# A helical minibinder against a bacteriocin-protection protein

The starting design was a 71-residue helical minibinder, set against the strands, loops and helices of a bacteriocin-protection protein from the Terrabacteria group.

Target sequence, possibly one domain of the protein: MKSGDIYPTLAFATQQDWETWLEQHHGEARGVWVKLAKKGVALSSITYAEAVEGALCYGWIDGQAASYDAQYWLQKFTPRGPRSHWSQTNRAKVGALQAAGKMRAAGLRQVALAQADGRWER

Starting binder: MKKISEKRAEELIELLEKKLGAPLPEDSWKELAKKLSEAGFSNKEVLSLFENYGVDTALAIAEDKIEELKQ

Computed backbone of the complex, before any changes:
């Protein structure tokens, strides 16, 4: 993760903090390493599930994971590229998010692109 | 062969937990291990996936391989 990695490493105490960052940066940032508290560690941190949910709403995707220290591990998030994959699990999560009115325009645009080029239906 | 498949999935969970330095964070990571086991990925291939991709992309790759094997 060190050599050639230009993404900031950031922690978010709440899902709202993560979504605020995404709202401000999703269209311009190349990626971010999100610090996630390890299971059983009593620290203020978003969970992996919350990070993925926010990413889906804004058209981003989880990338490489990495070890960090005794309290945190790192999860990279980047914008979805034109050939990014869609798992059955994440397609289902999008369905639930859309039904709840939580998907943002950027996320819906990525879904529409995947539908149009056949990546959504397999 | 379900017991062999379950045993392999457990081995892959251990591999991923060792790579991460933490217990797996949620069920999607366990589902990935199951699908990678089903698809016949070696330890080297699994580690390579995790050096290059996230769980969502790795799940999609495993799903494609499983579908390929049915044909």
């Amino acid at each position: 993760m060190k050599s050639g990695d230009i993404y900031p490493t950031l922690a978010f105490a709440t899902q709202q903090d993560w979504e605020t960052w995404l709202e401000q940066h999703h269209g311009e940032a190349r990626g971010v390493w999100v610090k996630l508290a390890k299971k059983g560690v009593a620290l203020s941190s978003i969970t992996y599930a919350e990070a993925v949910e926010g990413a889906l709403c804004y058209g981003w995707i989880d990338g490489q994971a990495a070890s960090y220290d005794a309290q945190y591990w790192l999860q990279k998030f980047t914008p979805r590229g034109p050939r990014s994959h869609w798992s059955q699990t994440n397609r289902a999560k999008v369905g639930a998010l859309q039904a709840a009115g939580k998907m943002r325009a950027a996320g819906l645009r990525q879904v529409a692109l995947a539908q149009a080029d056949g990546r959504w239906e397999r | 062969m379900k017991k062999i498949s379950e045993k392999r999935a457990e081995e892959l969970i251990e591999l991923l937990e060792k790579k991460l330095g933490a217990p797996l964070p949620e069920d999607s990571w366990k589902e990935l291990a199951k699908k990678l086991s089903e698809a016949g990925f070696s330890n080297k291939e699994v580690l390579s996936l995790f050096e290059n991709y996230g769980v969502d992309t790795a799940l999609a790759i495993a799903e494609d391989k499983i579908e390929e094997l049915k044909q």

All structures and binding effects here are model predictions, and experiments might show something different.

The binder sat on two patches. Its L20, the following loop and helix 2 lay against target K38, K39, Y48, A65 and W73. Its helix 4 ran from target I61 and D62 along the segment from H85 to N90. Each mutant was made from the best design so far, the current lead, and compared with it.

## The acidic residues of helix 4

The D56E mutant, set against the starting design, was predicted to be an equivalent binder. Binder D56 had formed a salt bridge with target R80 and hydrogen bonds with S87 and N90, close to the like charge of D62. The longer glutamate kept the hydrogen bonds and lost the salt bridge, apparently at little cost. It was not adopted.

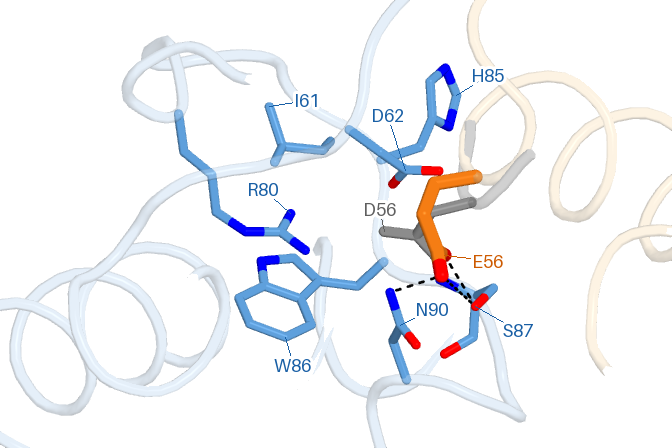
D56E among target I61, D62, R80, S87 and N90, with the old side chain gray, the new one orange and target residues blue. The close-ups each come from a single predicted structure, whose polar contacts are dashed; the discussion ignores those that don't recur across predictions.

Given D64E, the model expected essentially unaltered binding. The binder's aspartate had paired with target R122, whereas the glutamate found no lasting partner. That salt bridge seemed dispensable, and the current lead stayed as it was.

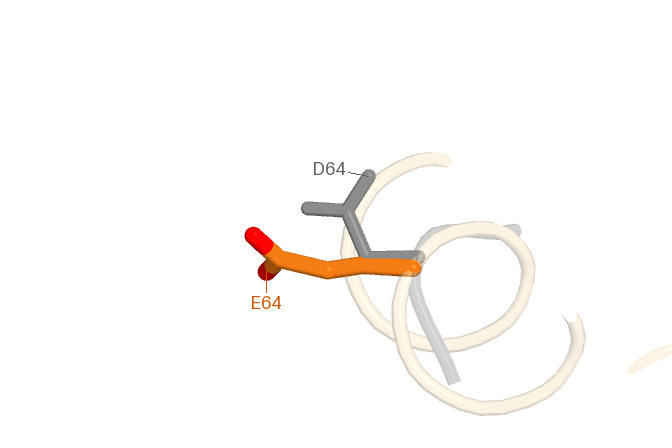
D64E, with the old binder laid onto the new pose.

## The loop after helix 1 and the polar site by target S87

With A22I, the binder matched the current lead in predicted binding. Its alanine had only grazed target K38, while isoleucine rested against W73. However, binder L20 lost its own contact with that ring, and binder E26 its salt bridge to target K93. Gains and losses may have cancelled, and alanine stayed.

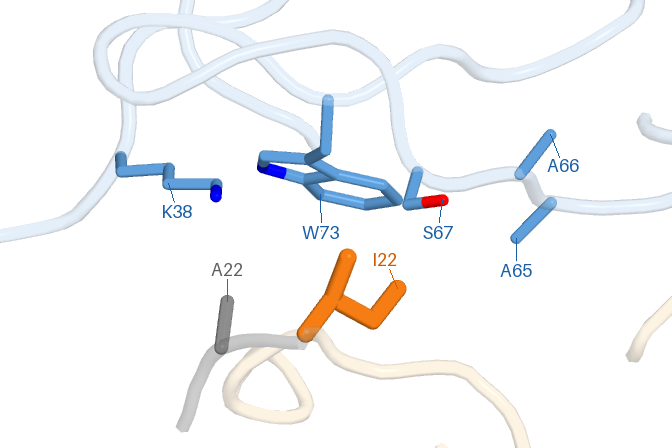
A22I beside target K38, A65, A66, S67 and W73.

Modelled binding after D56N remained comparable. The binder's asparagine kept the hydrogen bonds to target S87 and N90 and added others involving D62 and the H85 backbone. Removing the charge gave up the attraction to target R80 but also the repulsion from D62, plausibly an even trade. Aspartate was retained.

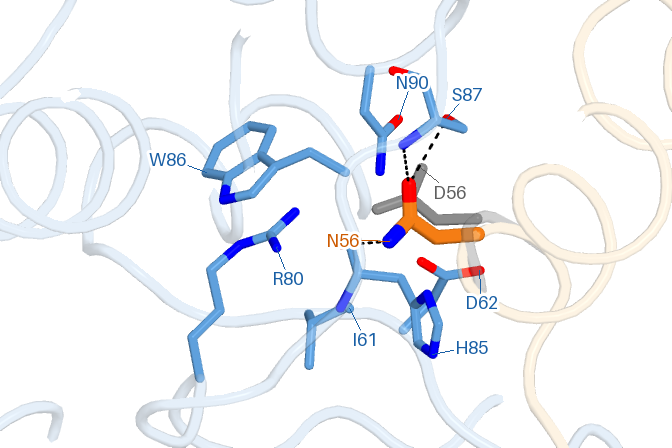
D56N among target D62, R80, H85, S87 and N90.

As a result of P23E, predicted affinity increased. The binder's proline had simply leaned on target K39, and glutamate preserved that contact while adding a salt bridge to the lysine. Elsewhere, binder L20, A22 and L59 gained contacts with target A66, W73 and T89, respectively, while binder E26 let go of target Y48 and K93. Both charge pairing and the resettling may have helped. This mutant became the current lead.

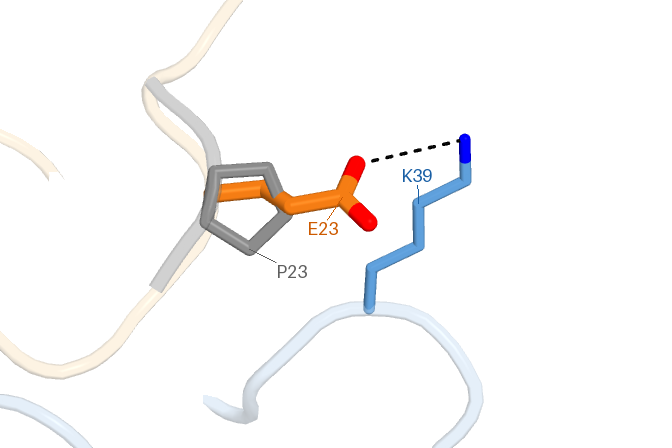
P23E next to target K39.

The A22Y mutation put an aromatic ring in the binder's loop, and computed affinity fell sharply. Alanine now touched target K38 and W73, but tyrosine reached only W73. Binder L20 came away from target A66 and W73, and binder E23 lost its salt bridge. The ring was probably too bulky for the loop to sit as before, and it was discarded.

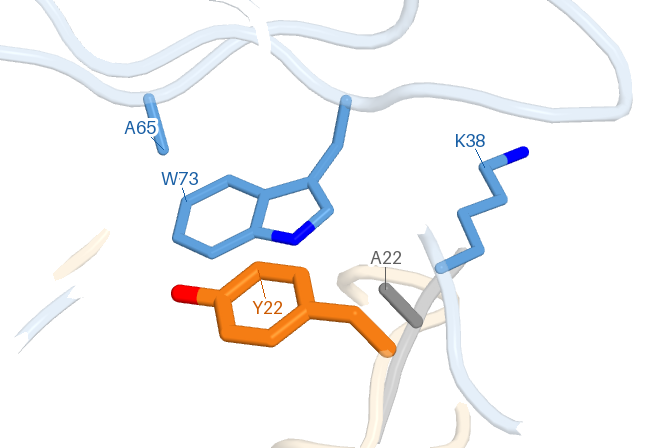
A22Y with target K38, A65 and W73.

## The margins of the interface

The L15I mutant was modelled as binding about as well as the current lead. Neither side chain at this position in binder helix 1 made a persistent contact with the target, consistent with a neutral swap. Leucine stayed.

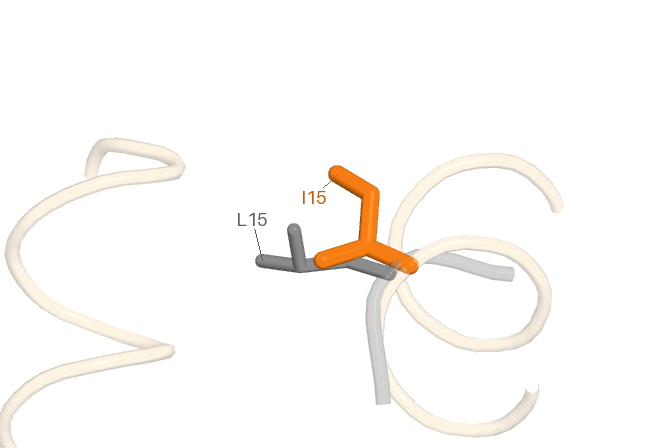
L15I on the binder, with no target residue near enough to be drawn.

Given Y53R, the model again expected little change in binding. The binder's tyrosine only brushed target G63 and Q64, and arginine did the same. Neither the ring nor the charge appeared to have a real partner, and the mutation was not kept.

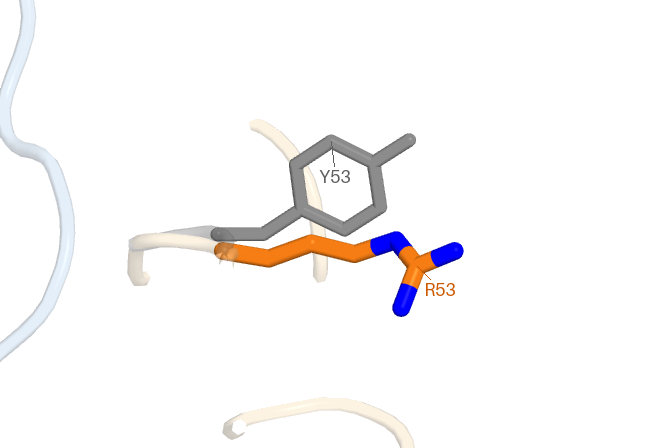
Close-up of Y53R on the binder.

Carrying E63L, the binder underperformed the current lead in predicted binding. Its glutamate, in helix 4, had lain against target S87 and Q88 and hydrogen-bonded to the Q88 backbone. A leucine side chain cannot make that bond, and this one merely skimmed target H85. Binder D56 also lost hydrogen bonds to target D62 and the S87 backbone. New contacts from binder S28 and E31 to target T89 and Q88 apparently did not compensate, so glutamate stayed.

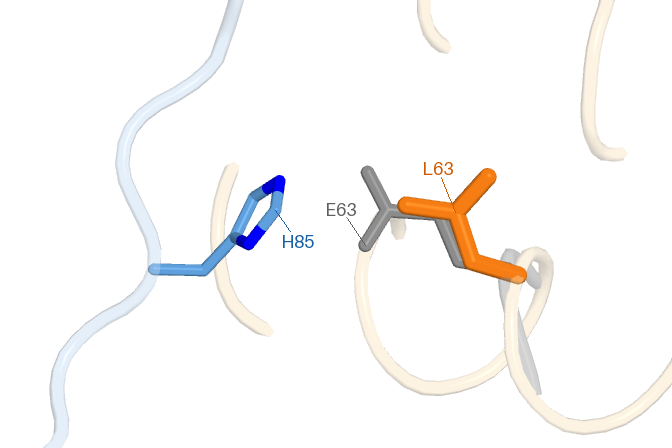
E63L near target H85, with the old binder laid onto the new pose.

## The loops facing the target's strands

Predicted binding after G21E remained comparable. The hydrogen bond to target K38 came from the binder's backbone, so it survived the addition of a side chain. Glutamate also reached target S67, while binder A60 lost touch with target S87. With no clear gain, glycine was retained.

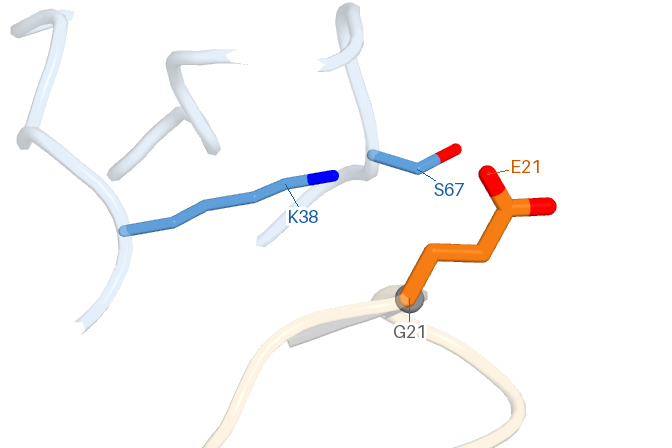
G21E with target K38 and S67.

As a result of G54Q, computed affinity decreased steeply. The glycine, just ahead of binder helix 4, had lightly touched target D62, G63 and Q64. Glutamine pressed against G63, but binder V55 and D56 lost their backbone hydrogen bonds to target D62, and D56 its packing against target N90. A side chain here seemed to prevent the backbones from approaching closely. The mutant was dropped.

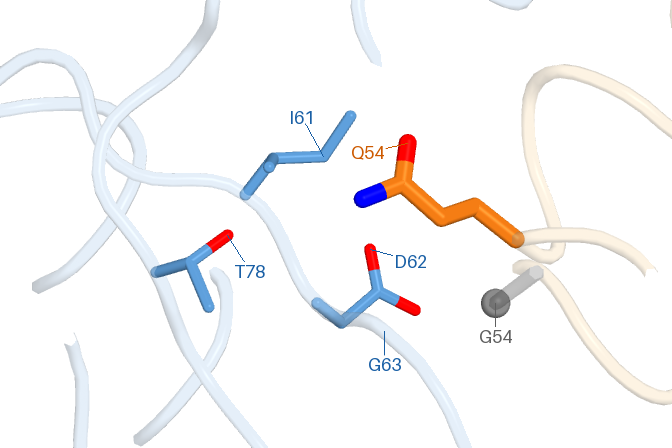
G54Q beside target I61, D62, G63 and T78.

## Around target Y48

The binder was modified through P25N, and its predicted affinity fell. Proline had nestled against target Y48 and W73, aromatic surfaces well suited to its nonpolar ring, and the polar asparagine held neither. Binder L24 and E26 picked up contacts with those rings, apparently too little to compensate, while binder A22 left target K38. Proline stayed.

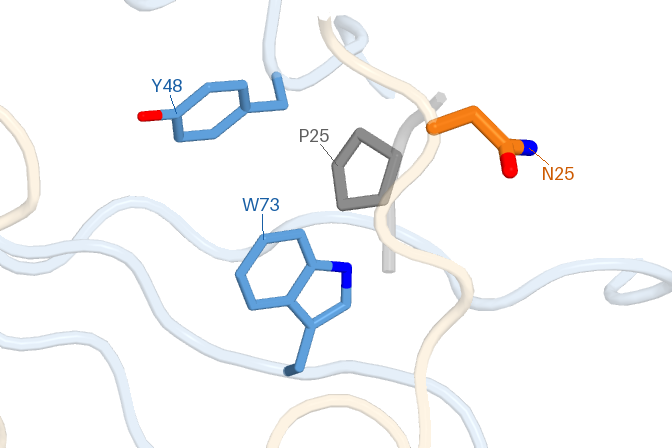
P25N with target Y48 and W73.

The S28V mutant, set against the current lead, was predicted to be a stronger binder. Serine, in binder helix 2, had grazed target Y48 and K93, and valine still only grazed Y48, so direct contacts did not explain the gain. The neighbouring loop did change: binder L24 met target Y48, and binder E23 gained contact with target K38 and a hydrogen bond to the K39 backbone. Meanwhile, binder L20 left target W73, and binder G21 and A22 released target K38. Valine may have acted by reseating the loop. It joined P23E in the current lead.

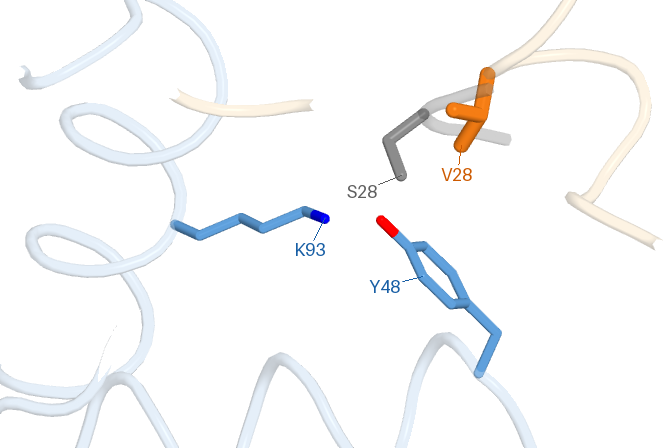
S28V near target Y48 and K93.

Given P25A, the model expected greatly diminished binding. The binder's proline had still rested on target Y48, but alanine made no stable contact. Binder L24 also left Y48, and binder E23 exchanged its newly gained contacts for the earlier salt bridge to target K39. Together with P25N, this suggested that proline supplied both a packing surface and a useful backbone constraint. The mutation was rejected.

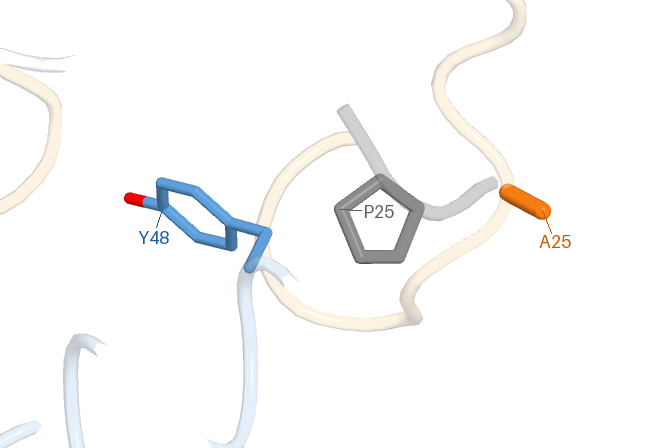
P25A beside target Y48.

## The close approaches to target D62 and W73

With D56K, the binder fell far short of the current lead in predicted binding. The model could not place it reliably, so there were no new contacts to interpret. The binder's aspartate had sat among target R80, S87 and N90, where a long, positive lysine would probably repel the arginine and disrupt the hydrogen bonds. Aspartate was kept.

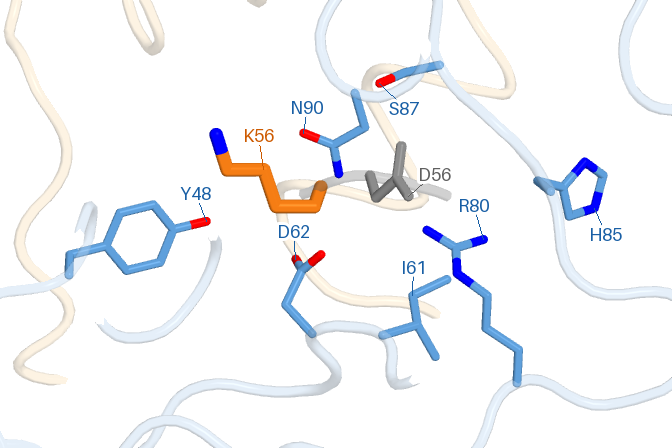
D56K laid onto the earlier design's pose, among target I61, D62, R80, S87 and N90.

Modelled binding after A22L deteriorated. The binder's alanine had fitted against target W73, whereas leucine made only glancing contact with W73 and A65. Since isoleucine had been tolerated in the starting design, shape or the altered loop probably mattered as well as size. Alanine remained.

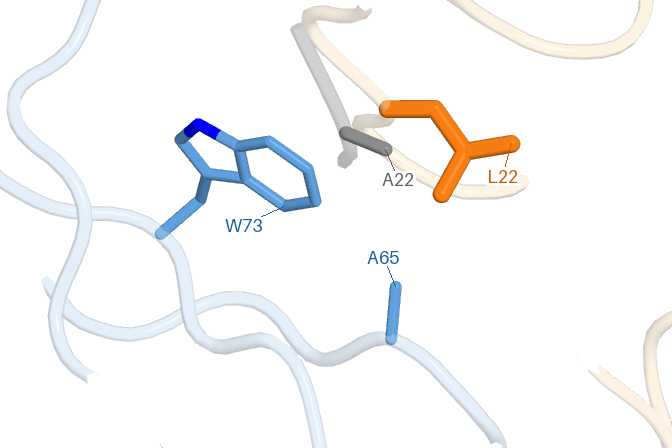
A22L with target A65 and W73.

As a result of G54A, predicted affinity dropped sharply. Binder G54 had lain close to target D62, G63 and Q64, and the mutant gave no trustworthy bound structure to compare. Read alongside G54Q, this suggested that even a methyl group was too much, or that the turn needed a backbone geometry favored by glycine. The mutation was not carried forward.

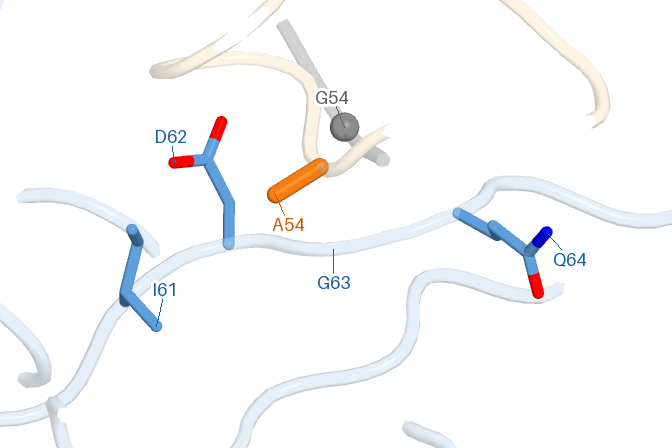
G54A beside target I61, D62, G63 and Q64.

## What the target wants from a binder

The best design overall carried P23E and S28V. It was predicted to bind far better than the starting design, with a confidently modelled interface.

Final binder: MKKISEKRAEELIELLEKKLGAELPEDVWKELAKKLSEAGFSNKEVLSLFENYGVDTALAIAEDKIEELKQ

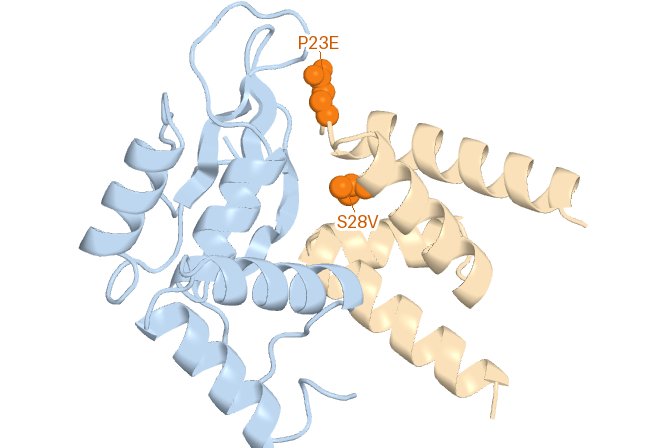
The whole final complex, with the target pale blue, the binder pale orange and the side chains changed from the start as orange spheres.

In this complex, binder residues 22 to 25 covered target K38, K39, Y48 and W73. Helix 4 held target D62 through backbone hydrogen bonds and lay along H85, S87 and Q88. Binder E31, K35 and E51 added hydrogen bonds to target T89, Q88 and Q64, respectively, though none of those positions was mutated.

At the patch of lysines and aromatic rings, the predictions favored a binder with a small alanine at 22, glutamate at 23, proline at 25 and valine nearby at 28. The glutamate ended up hydrogen-bonded to the target K39 backbone, so its value may extend beyond charge pairing. Extra bulk at binder position 22 was neutral at best, and both replacements for proline 25 weakened predicted binding.

At the polar patch, the predictions favored glycine at binder position 54, a hydrogen-bond acceptor at 56 (aspartate, glutamate or asparagine) for target S87 and N90, and glutamate at binder position 63 to reach the target Q88 backbone. They argued against giving the binder a side chain at 54, a lysine at 56, or a nonpolar residue such as leucine at 63.